# Reading the interface of a minibinder and a WXG100 protein

Our target is a bacterial protein of the WXG100 family, a group of small helical proteins associated with type VII secretion. The site is a long one, running along its helices and taking in the loop between them.

Here is the target: MATRVERGGIEECVKKINSAIEQLTSAATEINSSMDELPNYWEGAAYDNARSTYEEEYQTLLTTTVPEAVGNFRDYINQCMEKIIEIDEQLAGN

And here is our starting binder, a two-helix design of 65 residues: MEEALRIVDRMIESVEKVEEIIEEILEAMRRNGIGPEVVAAFEEDYRRIHGEFKEALEKLKEKAS

Co-folded model of the target and the binder:
């Protein structure tokens, strides 16, 4: 049986997860802008390597990999809470 | 060149912020009973990819200095 405190804790966790996804998206946007701006002042092999590393894997990590894993986690938690509520309603209805 | 260093420092700050966010997420996943194999696989990919980019930025900063 989910108590009001347990449901509030799950809701706060979901809120933090959603906020984290937004912050990761913002970080990716900031890095994208910086990577596009940097060649105006400096270029070279180190820049090429950093840009390739960002574009090949890190950008995807921030915009896709982490949000999907974290979103699946959030959805799982919400499903667990919904089942607990359903069981509690069934017990009250008896 | 000074502008280049400022830009690189901003990216490093963003990467450090991402690190804080993801570490909090990993802790939440473990605390809430997500299967350890799923968490470990995600964590392994994250640590490799994050570490590689952070290292690339540090090398970039050294070259831009």
């Amino acid at each position: 049986m989910a108590t009001r405190v347990e449901r509030g804790g799950i809701e706060e966790c979901v809120k933090k997860i959603n906020s984290a996804i937004e912050q990761l998206t913002s970080a990716a946007t900031e890095i994208n802008s910086s990577m596009d701006e940097l060649p105006n002042y400096w270029e070279g092999a180190a820049y090429d390597n950093a840009r390739s590393t960002y574009e090949e894997e890190y950008q995807t990590l921030l915009t896709t990999t982490v949000p999907e894993a974290v979103g699946n986690f959030r959805d799982y938690i919400n499903q667990c809470m919904e089942k607990i509520i359903e069981i509690d309603e069934q017990l009250a209805g008896n | 060149m000074e502008e280049a260093l400022r830009i690189v420092d901003r990216m490093i700050e963003s990467v450090e912020k991402v690190e804080e966010i993801i570490e909090e997420i990993l802790e939440a996943m473990r605390r809430n009973g997500i299967g350890p194999e799923v968490v470990a696989a995600f964590e392994e990919d994250y640590r490799r990819i994050h570490g590689e980019f952070k290292e690339a930025l540090e090398k970039l900063k050294e070259k831009a200095s």

Every structure here is a model, and every effect on binding comes from a calculation on the interface, not from an experiment. Each design adds mutations to the best binder so far, which we call the current lead.

## Along the two helices

Should the binder carry Glu3Ile, its affinity is predicted to hold steady. This position, early in the first helix, rests against the target's Tyr41 either way, and a hydrophobic side chain shows no advantage over the charged one.

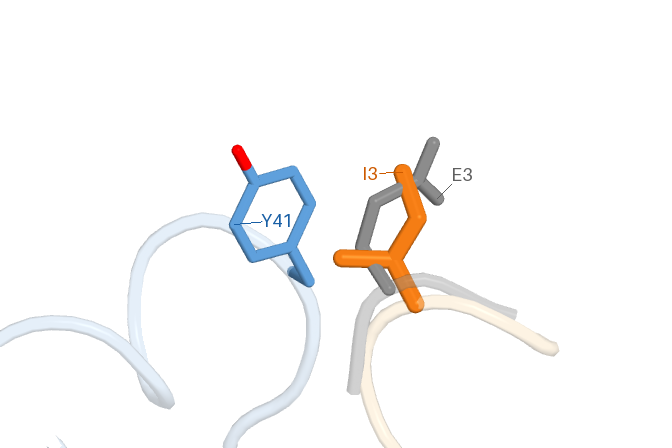
Glu3Ile beside target Tyr41, with the old side chain in gray, the new one in orange and the target in blue. Only one of the repeated predictions is pictured each time, with dashes for its possible hydrogen bonds; the description keeps to bonds found in a majority of the models.

With Ala4Gly and Ala56Gln, the binder's modelled hold is essentially unchanged. Position 4 only skims the target before and after. On the second helix, Gln56 keeps alanine's contact with target Ala50 and adds a hydrogen bond to target Thr53, yet the pair brings no net benefit.

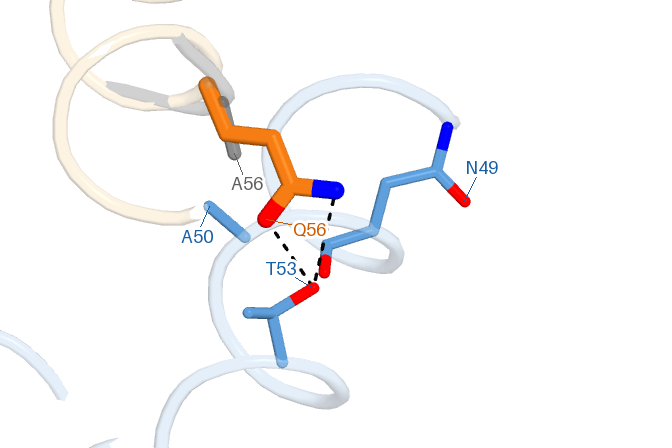
Ala56Gln with target Asn49, Ala50 and Thr53.

If we introduce Met11Trp, Ser14Tyr, Glu52Tyr and Phe53Trp, the binder is expected to bind far less strongly. Trp11 and Tyr14 reach additional target residues, but Ser14's hydrogen bond to target Glu30 goes, and Tyr52 hardly engages. Trp53 gives up phenylalanine's contacts with target Ile31 and Met35. So many large rings may crowd the interface, though we cannot blame any single one.

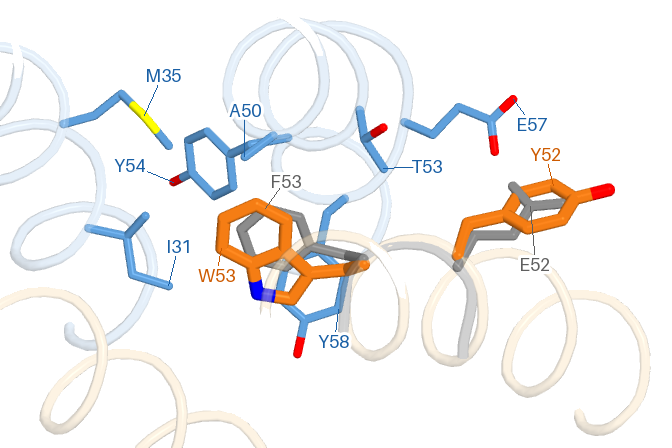
Phe53Trp and Glu52Tyr among target Ile31, Met35, Tyr54, Glu57 and Tyr58.

As a result of Ile25Tyr and Phe53Met, predicted affinity is neither gained nor lost. Tyr25 leaves target Ala20, meets target Phe73 and hydrogen-bonds to the backbone of target Ala69. Met53 loses the target's Ile31 and Met35 but stays against its Tyr54 and Tyr58. Methionine may be an adequate substitute, or the two mutations may cancel. The starting binder remains the current lead.

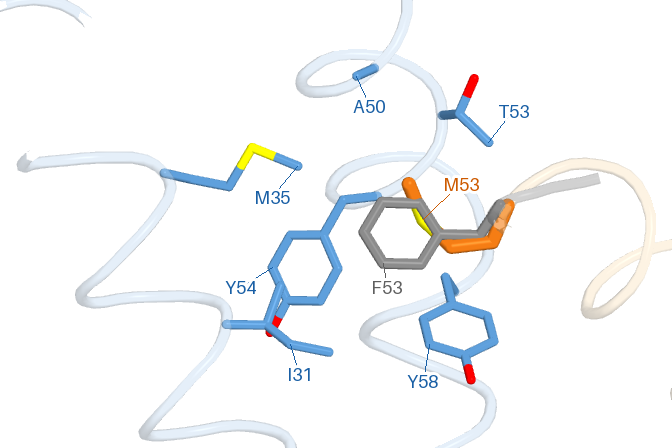
Phe53Met with target Ile31, Met35, Ala50, Thr53, Tyr54 and Tyr58.

## The target's loop and the nearby hydrophobic surface

Met1Asn on the binder: predicted binding goes up against the current lead. Methionine lies against target Trp42, whereas asparagine hydrogen-bonds to the backbone of target Tyr41. A short polar side chain with a partner plausibly suits this chain end better than a flexible, greasy one. We carry Asn1 forward.

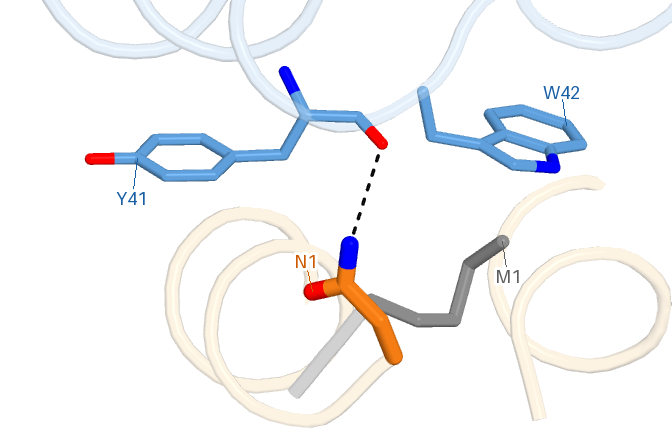
Met1Asn beside target Tyr41 and Trp42.

Should the binder now carry Phe53Asn, its affinity is predicted to fall. From the second helix, phenylalanine spans the target's Ile31, Met35, Thr53, Tyr54 and Tyr58. Asparagine reaches only Tyr58, so it seems too small and polar for this largely hydrophobic patch. Phe53 stays.

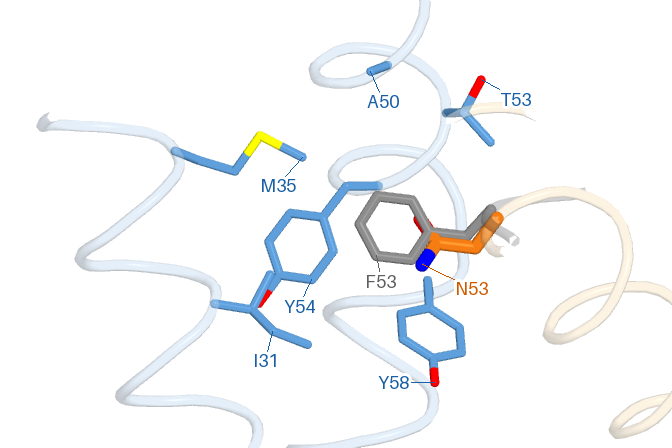
Phe53Asn facing target Ile31, Met35, Thr53, Tyr54 and Tyr58.

With Leu60Lys, the modelled hold loosens sharply. Leucine nestles among the target's Leu38, Trp42, Ala46 and Tyr47, and lysine retains only Trp42. The hydrogen bond from binder Asn1 disappears too. The likely trouble is that a charged group is costly to bury among such neighbours, and we keep Leu60.

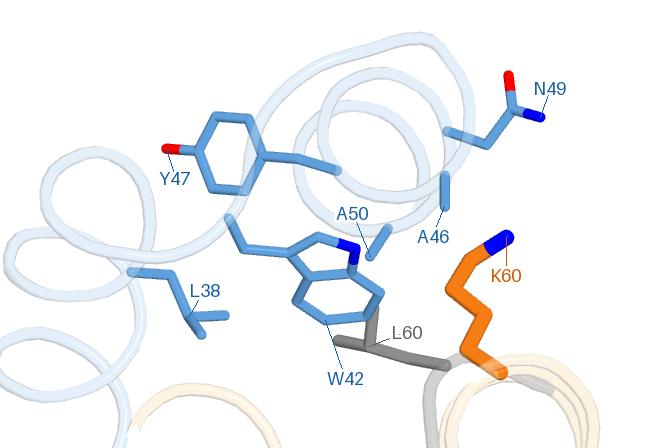
Leu60Lys with target Leu38, Trp42, Ala46 and Tyr47.

## The acidic edges and the binder's second helix

If the binder takes Lys17Arg and Arg48Lys, it is expected to bind about as strongly. Lys17 only grazes target Gln23, while Arg17 forms a salt bridge with target Glu30. Meanwhile, position 48 loses its salt bridge with target Glu57. We may simply be trading one ion pair for another, and neither mutation is kept.

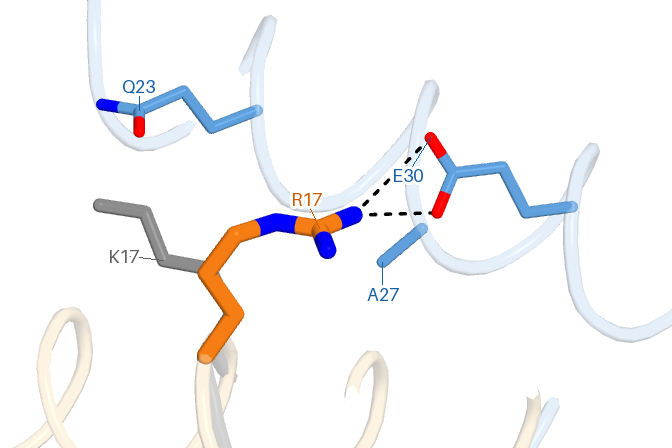
Lys17Arg near target Gln23, Ala27 and Glu30.

As a result of Phe42Leu and Ala64Val, predicted affinity is gained. Binder Phe42 lies on target Val66 and Ala69, which the smaller leucine scarcely reaches. Near the chain's end, Val64 settles against target Trp42, which alanine only brushes. Covering that ring is an appealing explanation, but this design does not separate the two mutations. Both enter the current lead.

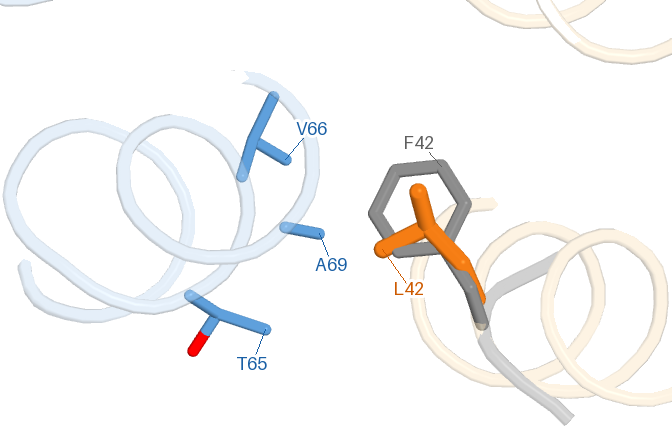
Phe42Leu opposite target Thr65, Val66 and Ala69.

Lys63Glu on the binder: computed binding is flat against the current lead. Lysine already touches target Trp42 and Ala46. Glutamate adds contact with target Gly44 and hydrogen-bonds to Trp42 and the Ala46 backbone, while binder Leu60 slips off Trp42. The new bonds may only repay the cost of taking a carboxylate out of water, and the current lead stands.

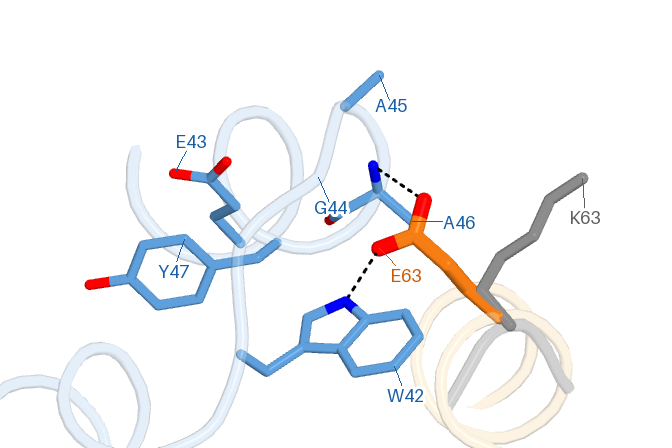
Lys63Glu beside the target segment from Trp42 to Tyr47.

Should the binder carry Glu52Arg together with Lys63Glu, its predicted affinity holds steady. Arg52 turns a like-charge encounter with target Glu57 into a salt bridge. Glu63 sits much as before, now also bonding to the backbone of target Ala45. The chemistry looks favorable, so the contacts do not explain this result. We leave the pair behind.

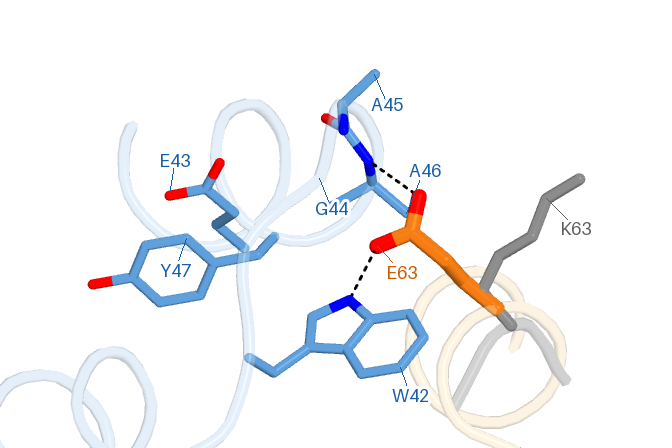
Lys63Glu with target Trp42, Gly44, Ala45 and Ala46.

## The binder's turn and the middle of the site

With Ser14Thr, Ala28Met, Ile34Tyr and Lys63Glu, the modelled hold tightens. Thr14 preserves serine's hydrogen bond to target Glu30 and adds contact with target Ala27. Where Ala28 hardly reaches target Phe73, Met28 lies against it and the target's Cys13 and Lys16. In the binder's turn, Tyr34 keeps isoleucine's contacts with target Phe73 and Tyr76 and extends to Asn72. Glu63 again bonds to the target's loop region.

Because Lys63Glu alone makes no clear difference, the gain probably involves the other mutations, perhaps through fuller packing, though we cannot divide the credit. All four join the current lead.

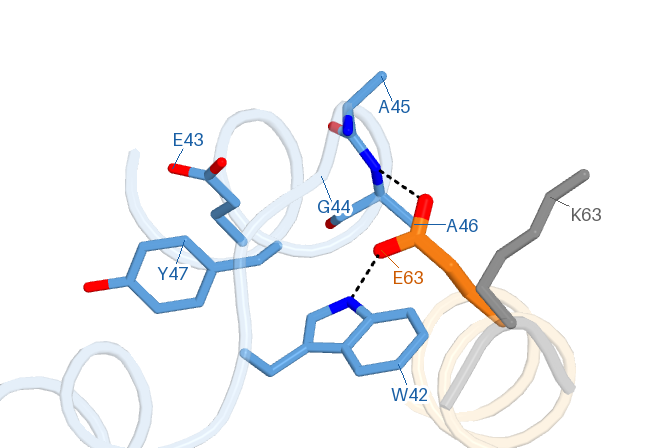
Lys63Glu, one of this design's mutations, alongside target Trp42 through Tyr47.

If we make Ile49Asn, the binder is expected to bind just about as strongly. Isoleucine touches the target's Glu57, Tyr58 and Leu61. Asparagine keeps only Glu57, and binder Arg48 loses its salt bridge. Apparently these contacts contribute little, in contrast to position 53, where asparagine carries a cost. The current lead retains Ile49.

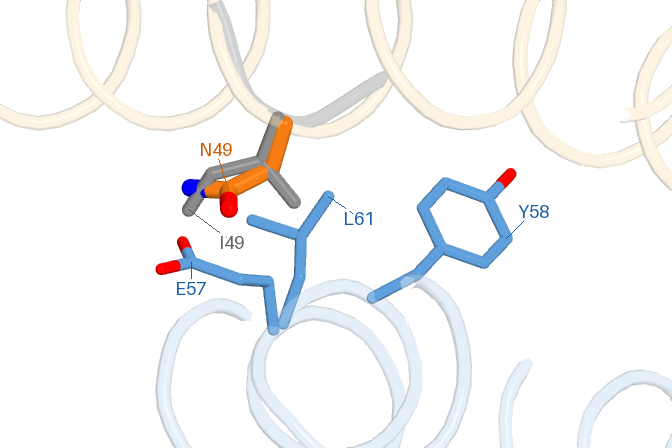
Ile49Asn with target Glu57, Tyr58 and Leu61.

As a result of Leu42Phe, computed affinity is neither gained nor lost. The restored phenylalanine touches target Val66 as well as Ala69, which leucine now contacts. This suggests that Ala64Val drives the gain in the earlier pair, although the surrounding sequence now differs. Leu42 stays.

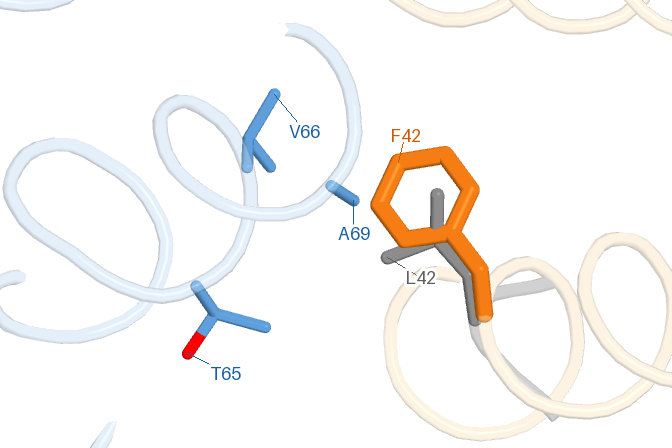
Leu42Phe opposite target Thr65, Val66 and Ala69.

Thr14Val, Gly33Ile, Ile49Phe and Glu52Tyr on the binder: predicted binding is level with the current lead. Val14 fits against target Ala27, Glu30 and Ile31 without threonine's hydrogen bond, which hints that the bond is dispensable. Position 33 stays at the fringe of target Tyr76. Phe49 and Tyr52 both lean on target Glu57, while position 49 lets go of target Tyr58 and Leu61. None is carried forward.

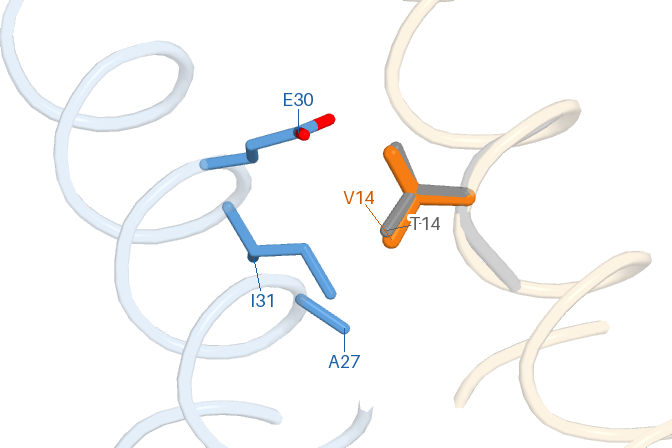
Thr14Val beside target Ala27, Glu30 and Ile31.

Should the binder carry Glu3Gln, Met11Tyr, Lys17Gln and Ile49Val, its affinity is predicted to fall steeply. The whole binder sits differently in this model. Met11 lies on target Ser34 and Met35, but Tyr11 turns up among the target's Leu24, Ala27, Leu62 and Val66. Val49 lands on target Phe73, Gln3 leaves target Tyr41, and Gln17 remains peripheral.

Both designs with a large aromatic at position 11 fare much worse, so a ring may not fit there, although neither tests it alone. We stay with the current lead.

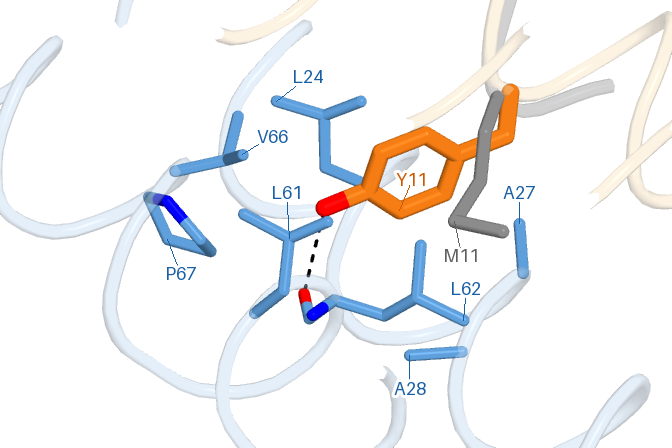
Met11Tyr, with the old binder laid onto the new pose, near target Leu24, Ala27, Leu62 and Val66.

With Glu52Asp, the modelled hold is unchanged. The side chain is shorter, but its negative charge still sits near target Glu57, so the local chemistry is much the same. Glu52 remains.

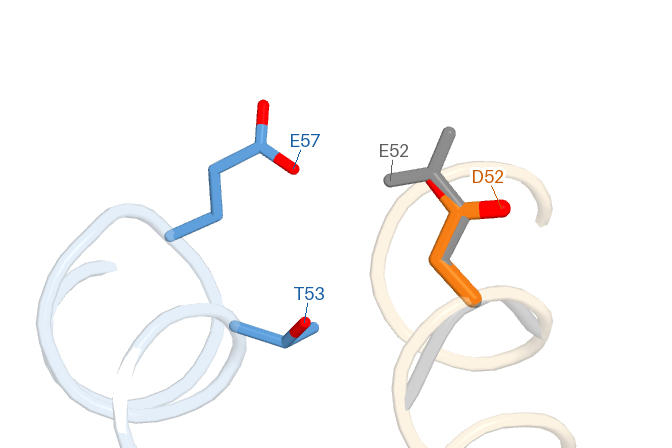
Glu52Asp near target Thr53 and Glu57.

If the binder takes Asn32Ala, Val38Lys, Tyr46Phe and Glu52Arg, we expect it to bind about as strongly. Ala32 loses target Ile77 but keeps target Phe73 and the hydrogen bond to target Tyr76, which uses the binder's backbone. Position 38 has no lasting contact with either side chain, and position 46 only skirts target Leu61. Arg52 again pairs with target Glu57 without an overall gain, and the current lead stands.

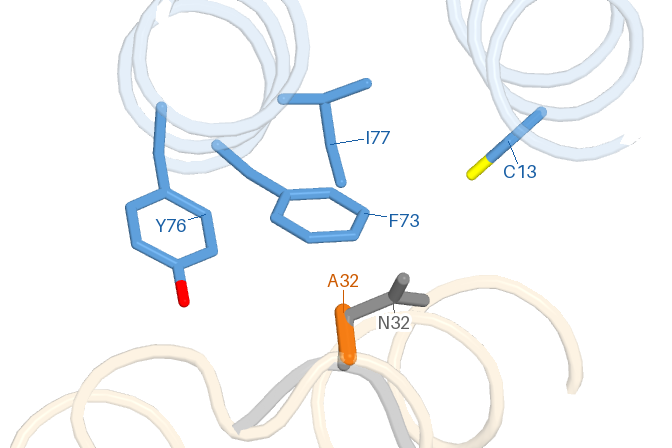
Asn32Ala with target Cys13, Phe73, Tyr76 and Ile77.

## The interface as a whole

Our best design carries Met1Asn, Ser14Thr, Ala28Met, Ile34Tyr, Phe42Leu, Lys63Glu and Ala64Val. It is predicted to bind far better than the starting binder, and its interface is modelled with confidence.

Here is its sequence: NEEALRIVDRMIETVEKVEEIIEEILEMMRRNGYGPEVVAALEEDYRRIHGEFKEALEKLKEEVS

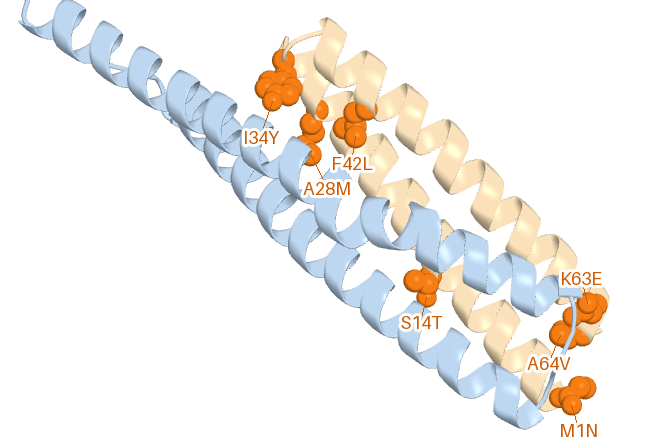
The whole complex, with the target in pale blue, the binder in pale orange and the side chains that differ from the start as orange spheres.

So what does this target want? The predictions favor a long hydrophobic face, with binder Ile7, Met11, Val18, Ile21 and Ile25 lining the first helix. Our most direct evidence concerns the second helix. Position 53 favors a sizeable hydrophobic side chain, such as phenylalanine, between the target's Ile31, Met35, Tyr54 and Tyr58. Position 60 favors leucine against the target's Leu38, Ala46 and Tyr47.

The predicted gains come with mutations mostly toward the two ends of the site. By the target's loop, the models favor asparagine at binder position 1 for a hydrogen bond to the target's backbone, and probably valine at 64 against target Trp42. Around target Phe73, they favor the larger Met28 and Tyr34, though only as part of a set with Thr14 and Glu63.

Binder positions 42, 49 and 52 look tolerant, and adding a salt bridge to target Glu57 brings no evident reward. What the predictions discourage is a small polar residue at 53, a charge like lysine's at 60 and, less certainly, an excess of bulky rings in the middle of the interface, particularly at position 11.